Researcher: The target is the Activator of Hsp90 ATPase homologue 1/2-like C-terminal domain-containing protein from Paraglaciecola.

Target sequence: MRHFTHIKKFICILSLGVSFSFYCQASVKQLNEHGFTLENTVLIDAPAKQVWAALVSDIDLWWPKDHTWWGNNGTLSLRPVAGGCFCETAGENSAEHMRISFVEVNHVLRMTGGLGPLQGMGIYGALTWQLTAQNNRTKLVLTYQAHGVIEDNFTELAPIVDRVQNSQLMALAEYIKPSNPN

Starting minibinder: SEEEEKEKLKELHKELRAKIKRAEELIANGVEDQELRDALIVSKYYLKHHSNGPVPEAKYVVNSLSIALEKQ

The two are predicted to dock like this:
């Protein structure tokens, strides 16, 4: 039954671009005329509490600025409570990247919305960050289940969103890398 | 103002169309860069279907394509 030897890792590598000291698995899981489901996985060499803190408290430090509304002129913040905001501000301007819908501290962060340009395209969904402790490491699964009505189909768009989400997940993993693992 | 926003949007669309043309030229000349191809697809979709949105949406798309072009 367990036949994910290194052959599956080769398929993941083609999807991810770069995969180094982290176990990372990404794919478009479901794709049809109504939407798509993405799943990206990374194994982070840090406890879940540390990963959670980086995720919710330090998002301005690790979220890539080439996927923000105002780039280096903006500041990202995340208030991890139901009804809270994953928001960007730049002077008097602001944007909601996602709205927080569910929080179980150190375990689950769910947010809803359309990421970046998806917002204006009417593509909306649930983005879930799920942390599972594995000894002194954390398995982080990022799932985006999105839907919308678009003139074409999601065949081109879903892989694009998947690649962006994978890079954001890898940016978090890179940010967390321990300088002194002891 | 509404007039200022419309004028800024017009400028951004002109810039975006020029960058789309540049990206298409690079790809036609053999550049193989997934980020460039992705940004181009999103940019063309934006112009076709969502170009009457607020200025920050146009800026987001322009900046994404600009960054992908600068890597060439």
């Amino acid at each position: 039954m367990r036949h994910f030897t290194h052959i599956k890792k080769f398929i993941c590598i083609l999807s991810l671009g770069v995969s180094f000291s982290f176990y990372c698995q990404a794919s478009v899981k479901q794709l049809n005329e109504h939407g798509f489901t993405l799943e990206n996985t990374v194994l982070i060499d840090a406890p879940a509490k540390q990963v959670w803190a980086a995720l919710v408290s330090d998002i301005d430090l690790w979220w890539p600025k080439d996927h923000t509304w105002w780039g280096n002129n903006g500041t990202l913040s995340l208030r991890p409570v139901a009804g809270g905001c994953f928001c960007e501000t730049a002077g008097e301007n602001s944007a909601e990247h996602m709205r927080i819908s569910f929080v179980e501290v150190n375990h689950v962060l769910r947010m809803t919305g359309g990421l970046g340009p998806l917002q204006g395209m009417g593509i909306y969904g649930a983005l879930t960050w799920q942390l599972t402790a594995q000894n002194n490491r954390t398995k982080l699964v990022l799932t985006y289940q999105a839907h919308g009505v678009i003139e074409d189909n999601f065949t081109e768009l879903a892989p694009i969103v998947d690649r962006v989400q994978n890079s954001q997940l890898m940016a978090l993993a890179e940010y967390i890398k321990p300088s002194n693992p002891n | 103002s509404e007039e200022e926003e419309k004028e800024k949007l017009k400028e951004l669309h002109k810039e975006l169309r020029a960058k789309i043309k540049r990206a298409e030229e690079l790809i036609a000349n053999g550049v193989e860069d997934q980020e460039l191809r992705d940004a181009l697809i999103v940019s063309k979709y934006y112009l076709k279907h969502h170009s009457n949105g607020p200025v920050p949406e146009a800026k987001y798309v322009v900046n994404s394509l600009s960054i992908a072009l600068e890597k060439q």

Modeller: All structures and outcomes here are computed predictions, untested by experiment.

Researcher: Does swapping D to G at position 38 and Y to I at position 60 raise binding?

Modeller: It doesn't; predicted binding falls sharply. In the starting binder, D38 forms a salt bridge with target R163, while Y60 hydrogen-bonds to the backbone of target H67 and rests against T68, W69, G116 and P117. The variant has no reliable pose, and the two effects can't be separated.

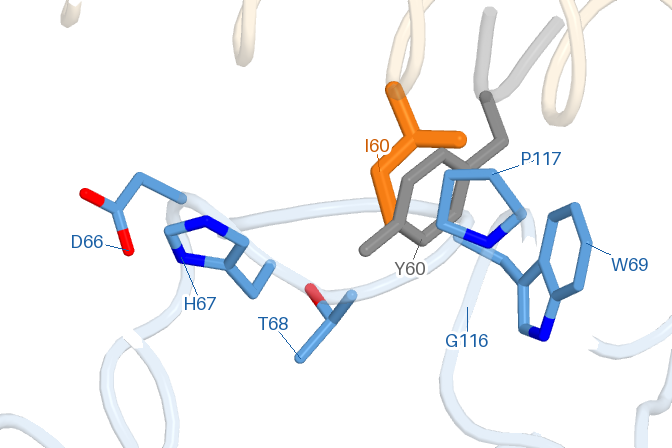
Y to I at position 60, with the old side chain gray, the new one orange, and target residues including H67, W69 and P117 blue. The close-ups each come from a single predicted structure, whose polar contacts are dashed; the description keeps to bonds found in a majority of the models.

Researcher: Back on the starting design, is Y to F at position 45 favourable?

Modeller: Favourable, as modelled, so this variant becomes the template for further swaps. Without its hydroxyl, this helix 2 ring keeps target M121 and I150 and also reaches L157 as the pose shifts, perhaps fitting that nonpolar patch better in this setting.

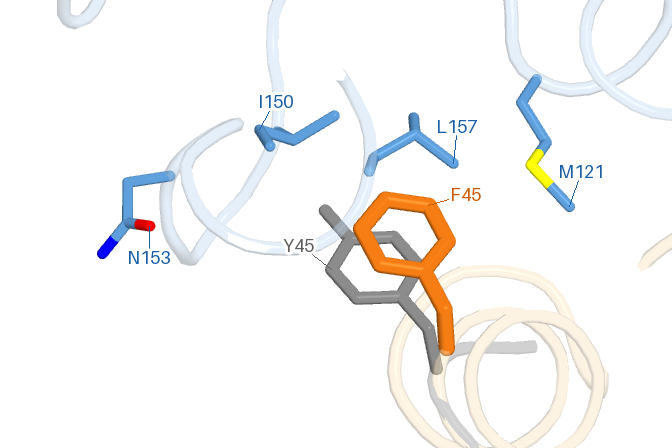
Y to F at position 45 near target M121, I150 and L157, with the old binder overlaid on the new pose.

Researcher: What would you expect from I to R at position 67?

Modeller: Expect roughly unchanged binding, so the template stays. On helix 3, isoleucine already touches target D66. Arginine adds a salt bridge and a hydrogen bond to that residue's backbone, with no evident benefit.

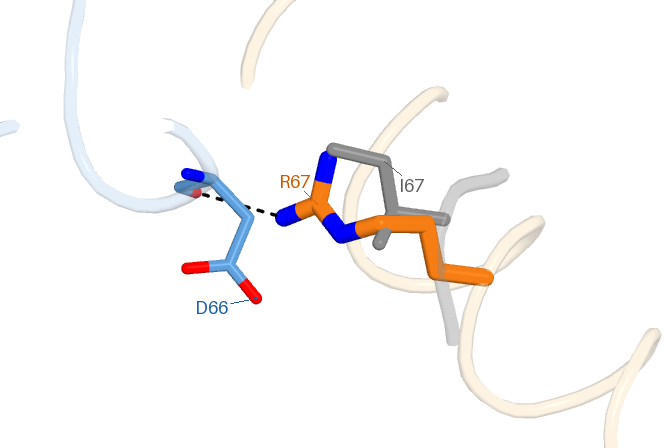
I to R at position 67, beside target D66.

Researcher: Is the effect of H to Y at position 49 positive, negative or null?

Modeller: Negative for predicted affinity. Both rings lie against target E151 and D152, and tyrosine adds a hydrogen bond to D152, so the contacts don't explain the drop.

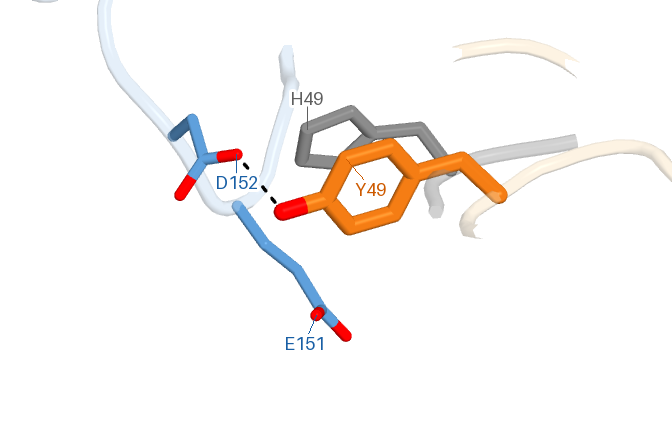
H to Y at position 49, beside target E151 and D152.

Researcher: Does D to F at position 38 raise binding?

Modeller: No, modelled binding is far weaker. The ring touches target I160, R163 and V164 but cannot keep the salt bridge to R163. The pose moves, and binder Q34, I41 and V42 lose contacts while F45 and H49 gain some. Nonpolar bulk seems a poor substitute for the charge pair.

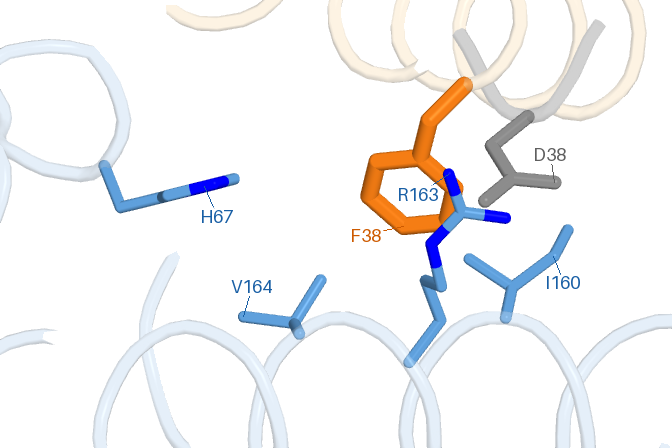
D to F at position 38, with target I160, R163 and V164.

Researcher: Is combining H to Y at position 49 with I to R at position 67 favourable?

Modeller: Favourable in the prediction, and both enter the template. In a shifted pose, Y49 meets target I150 and hydrogen-bonds to D152 and the backbones of E151 and D152. Binder R67 pairs with target D66, and binder K48 with target E151. Neither swap helps alone, so the gain may depend on the pose they reach together.

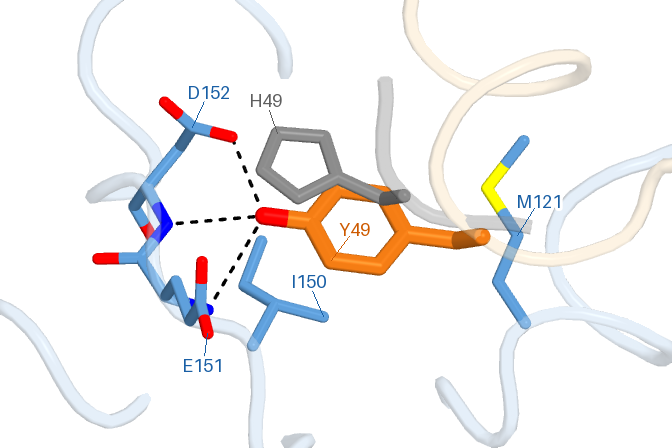
H to Y at position 49, with target M121, I150, E151 and D152.

Researcher: What should I expect from F to E at position 45 with Y to F at position 46?

Modeller: Expect much weaker binding. E45 gives up the ring's contact with target M121 and brings negative charge near target D152 and E156. Binder Y49 and Y60 also lose hydrogen bonds. Position 46 only grazes M121 either way, so repulsion at 45 is the likelier cause, though neither swap is isolated.

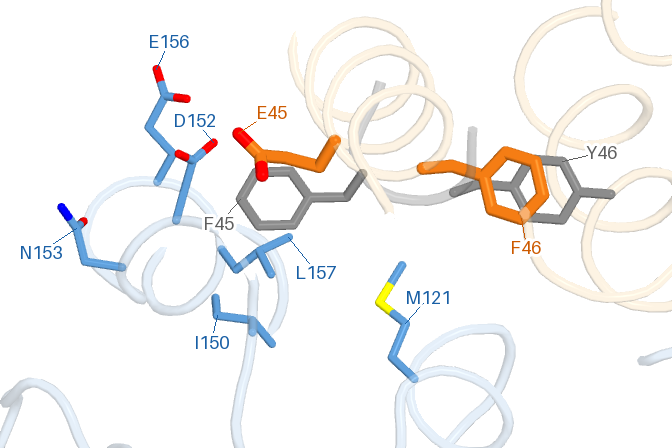
F to E at position 45 and Y to F at position 46, with target M121, D152 and E156.

Researcher: Is V to I at position 42 positive, negative or null?

Modeller: Null, as computed, so valine stays. Both side chains sit against target P117 and I160, and the extra carbon finds no new partner.

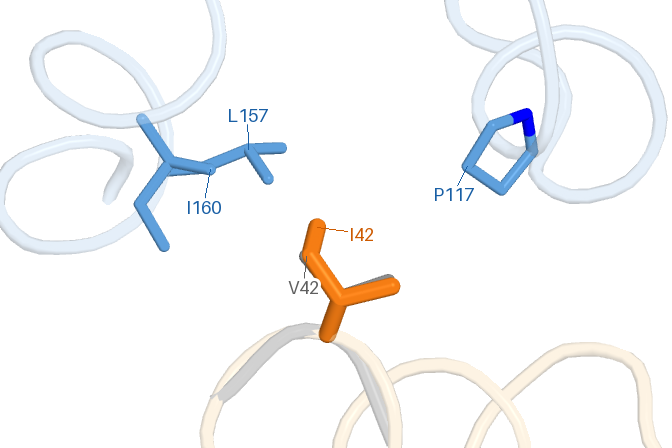
V to I at position 42, with target P117, L157 and I160.

Researcher: Does H to G at position 50 raise binding?

Modeller: It does in the prediction, and G50 joins the template. This loop position loses its hydrogen bond to the backbone of target G120, but binder F45 regains target I150 and binder Y49 reaches target M121. A smaller, more flexible residue may let those rings settle.

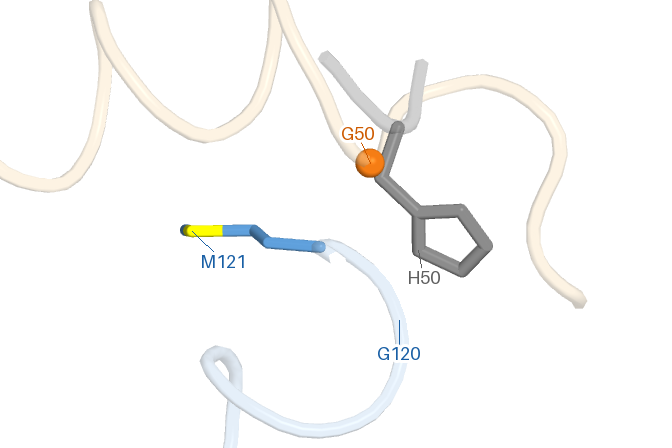
H to G at position 50, beside target G120 and M121.

Researcher: Is E to R at position 5 with Q to E at position 34 favourable or unfavourable?

Modeller: Neither; the pair is predicted neutral and isn't kept. Position 5, on helix 1, has no lasting contact with the target. E34 adds a salt bridge to target R163, perhaps redundant because binder D38 already pairs with it.

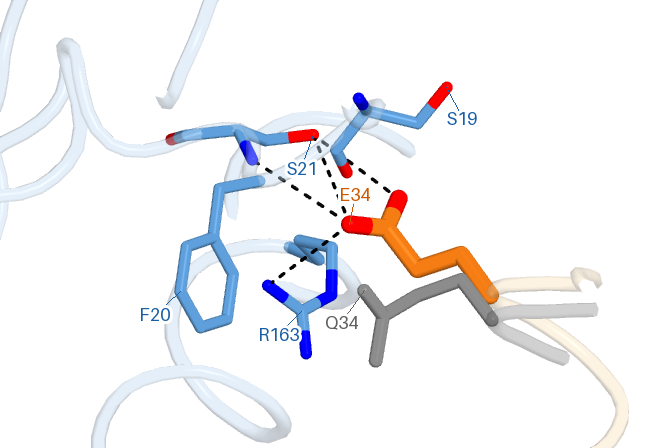
Q to E at position 34, with target S19, F20, S21 and R163.

Researcher: What would you expect from P to A at position 56?

Modeller: Expect similar binding, so proline remains. It leans on target W70, whereas alanine only brushes W69 and W70, suggesting that this contact contributes little.

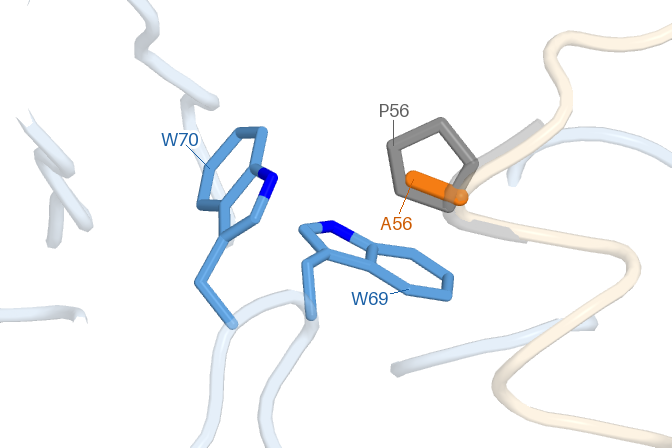
P to A at position 56, beside target W69 and W70.

Researcher: Which way does E to M at position 57 move affinity?

Modeller: Down, as modelled. Methionine keeps the contact with target W69 and adds G120, which doesn't account for the loss. Glutamate's charge or polarity may matter here.

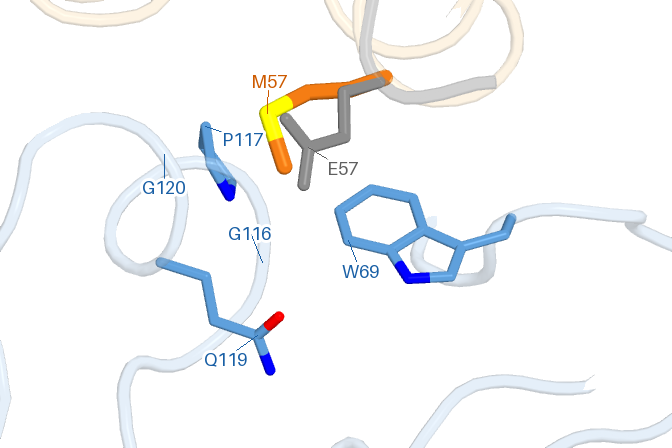
E to M at position 57, with target W69, P117 and G120.

Researcher: Does E to L at position 57 with Y to L at position 60 raise binding?

Modeller: No, it lowers predicted binding greatly. L57 touches target W69 and P117, but L60 loses tyrosine's hold on both and its hydrogen bond to target H67. Binder F45 also slips off target I150. Losing the broad ring plausibly hurts, though either swap could contribute.

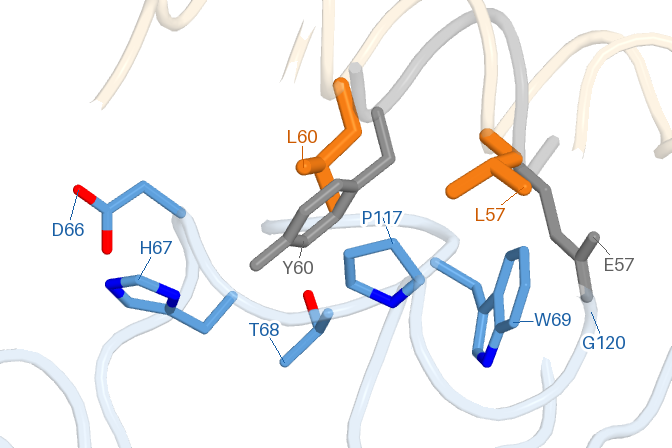
E to L at position 57 and Y to L at position 60, with target H67, W69 and P117.

Researcher: Is K to M at position 48 favourable?

Modeller: Unfavourable, by prediction. In this template K48 forms a salt bridge with target D152. Methionine finds no stable partner, and binder Y49 loses its packing against D152. Positive charge appears to suit this acidic target loop.

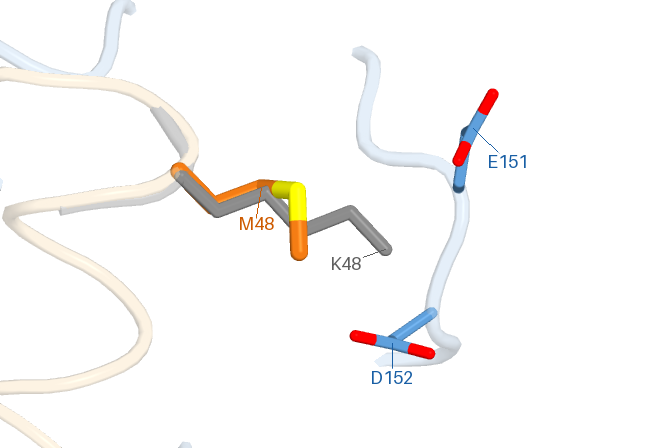
K to M at position 48, beside target E151 and D152.

Researcher: What would R to K at position 67 do?

Modeller: Expect about the same binding. Lysine lies less snugly against target D66 but preserves the positive charge and the salt bridge. The template keeps arginine.

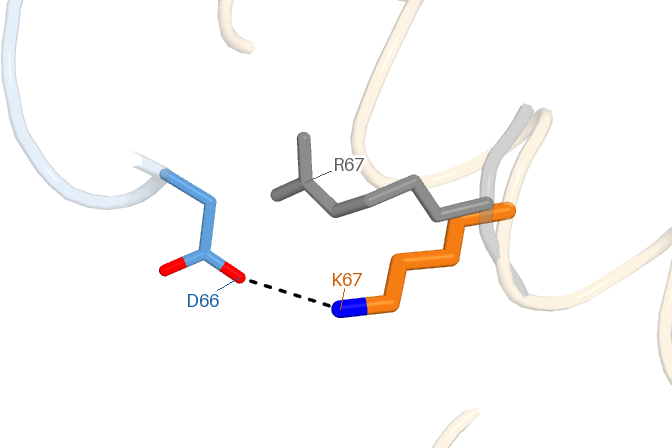
R to K at position 67, beside target D66.

Researcher: Is R to N at position 67 positive, negative or null?

Modeller: Null in the prediction. Asparagine has no persistent target contact, so the bridge to target D66 looks dispensable in this template, even though R67 arrives as part of a favourable pair.

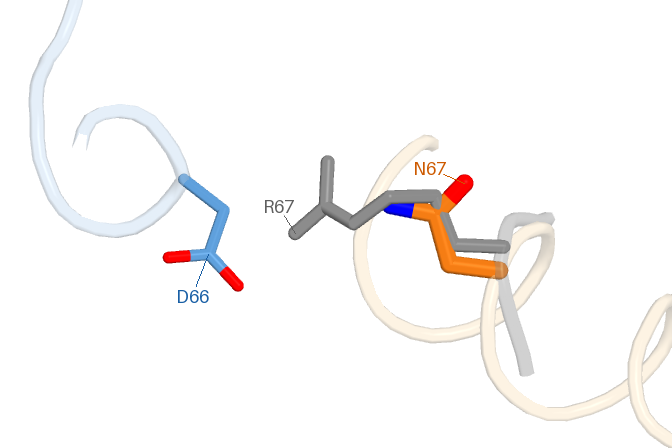
R to N at position 67, with target D66.

Researcher: Does F to Y at position 45 raise binding?

Modeller: It doesn't; computed binding is flat, and F45 stays. Tyrosine keeps target M121, I150, D152 and L157 and adds a hydrogen bond to the backbone of N153. Both rings now reach L157, which may be why phenylalanine's earlier advantage disappears.

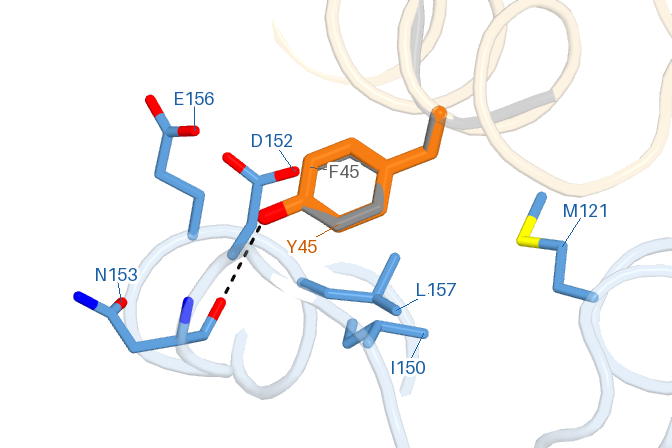
F to Y at position 45, with target M121, I150, N153 and L157.

Researcher: Is D to A at position 38 with P to I at position 56 favourable?

Modeller: Strongly unfavourable, as modelled. A38 still touches target I160 but loses the bridge to R163, while I56 trades target W70 for W69. Binder V42 and R67 lose target I160 and D66, respectively. The swaps aren't separated, but every variant lacking D38 fares far worse.

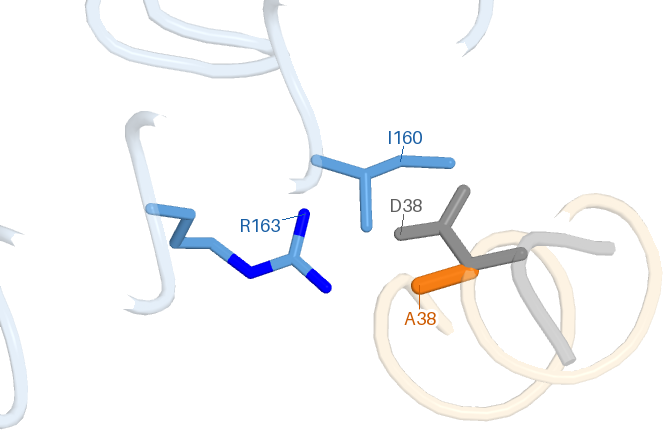
D to A at position 38, with target I160 and R163.

Researcher: Which design is best overall?

Modeller: The template carrying F45, Y49, G50 and R67. It has a confidently modelled interface and is predicted to bind far better than the start.

Its sequence: SEEEEKEKLKELHKELRAKIKRAEELIANGVEDQELRDALIVSKFYLKYGSNGPVPEAKYVVNSLSRALEKQ

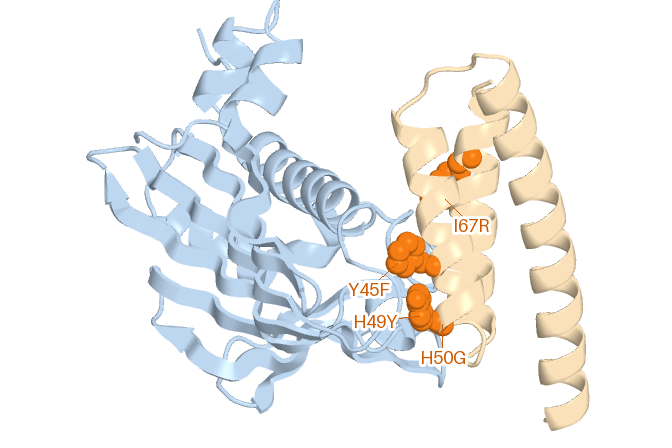
The final complex, with the target pale blue, the binder pale orange, and side chains that differ from the start as orange spheres.

Researcher: What does this target want from a binder?

Modeller: On helix 2, the predictions favour an acidic residue at 38 facing target R163, an aromatic ring at 45 against target M121, I150 and L157, and a positive charge at 48 near target D152. Nonpolar I41 and V42 cover target I160. Binder Y49 hydrogen-bonds to the target's E151 and D152 loop, though it helps only when introduced with R67, and glycine suits position 50 beside it.

On helix 3, they favour keeping E57 against target W69 and Y60 against target H67, W69 and P117, although the evidence for Y60 comes from paired swaps. Positions 34, 42, 56 and 67 tolerate some change. The predictions argue against removing the charges at 38, 48 or 57, replacing the ring at 60 with an aliphatic side chain, or placing an acid at 45 beside target D152 and E156.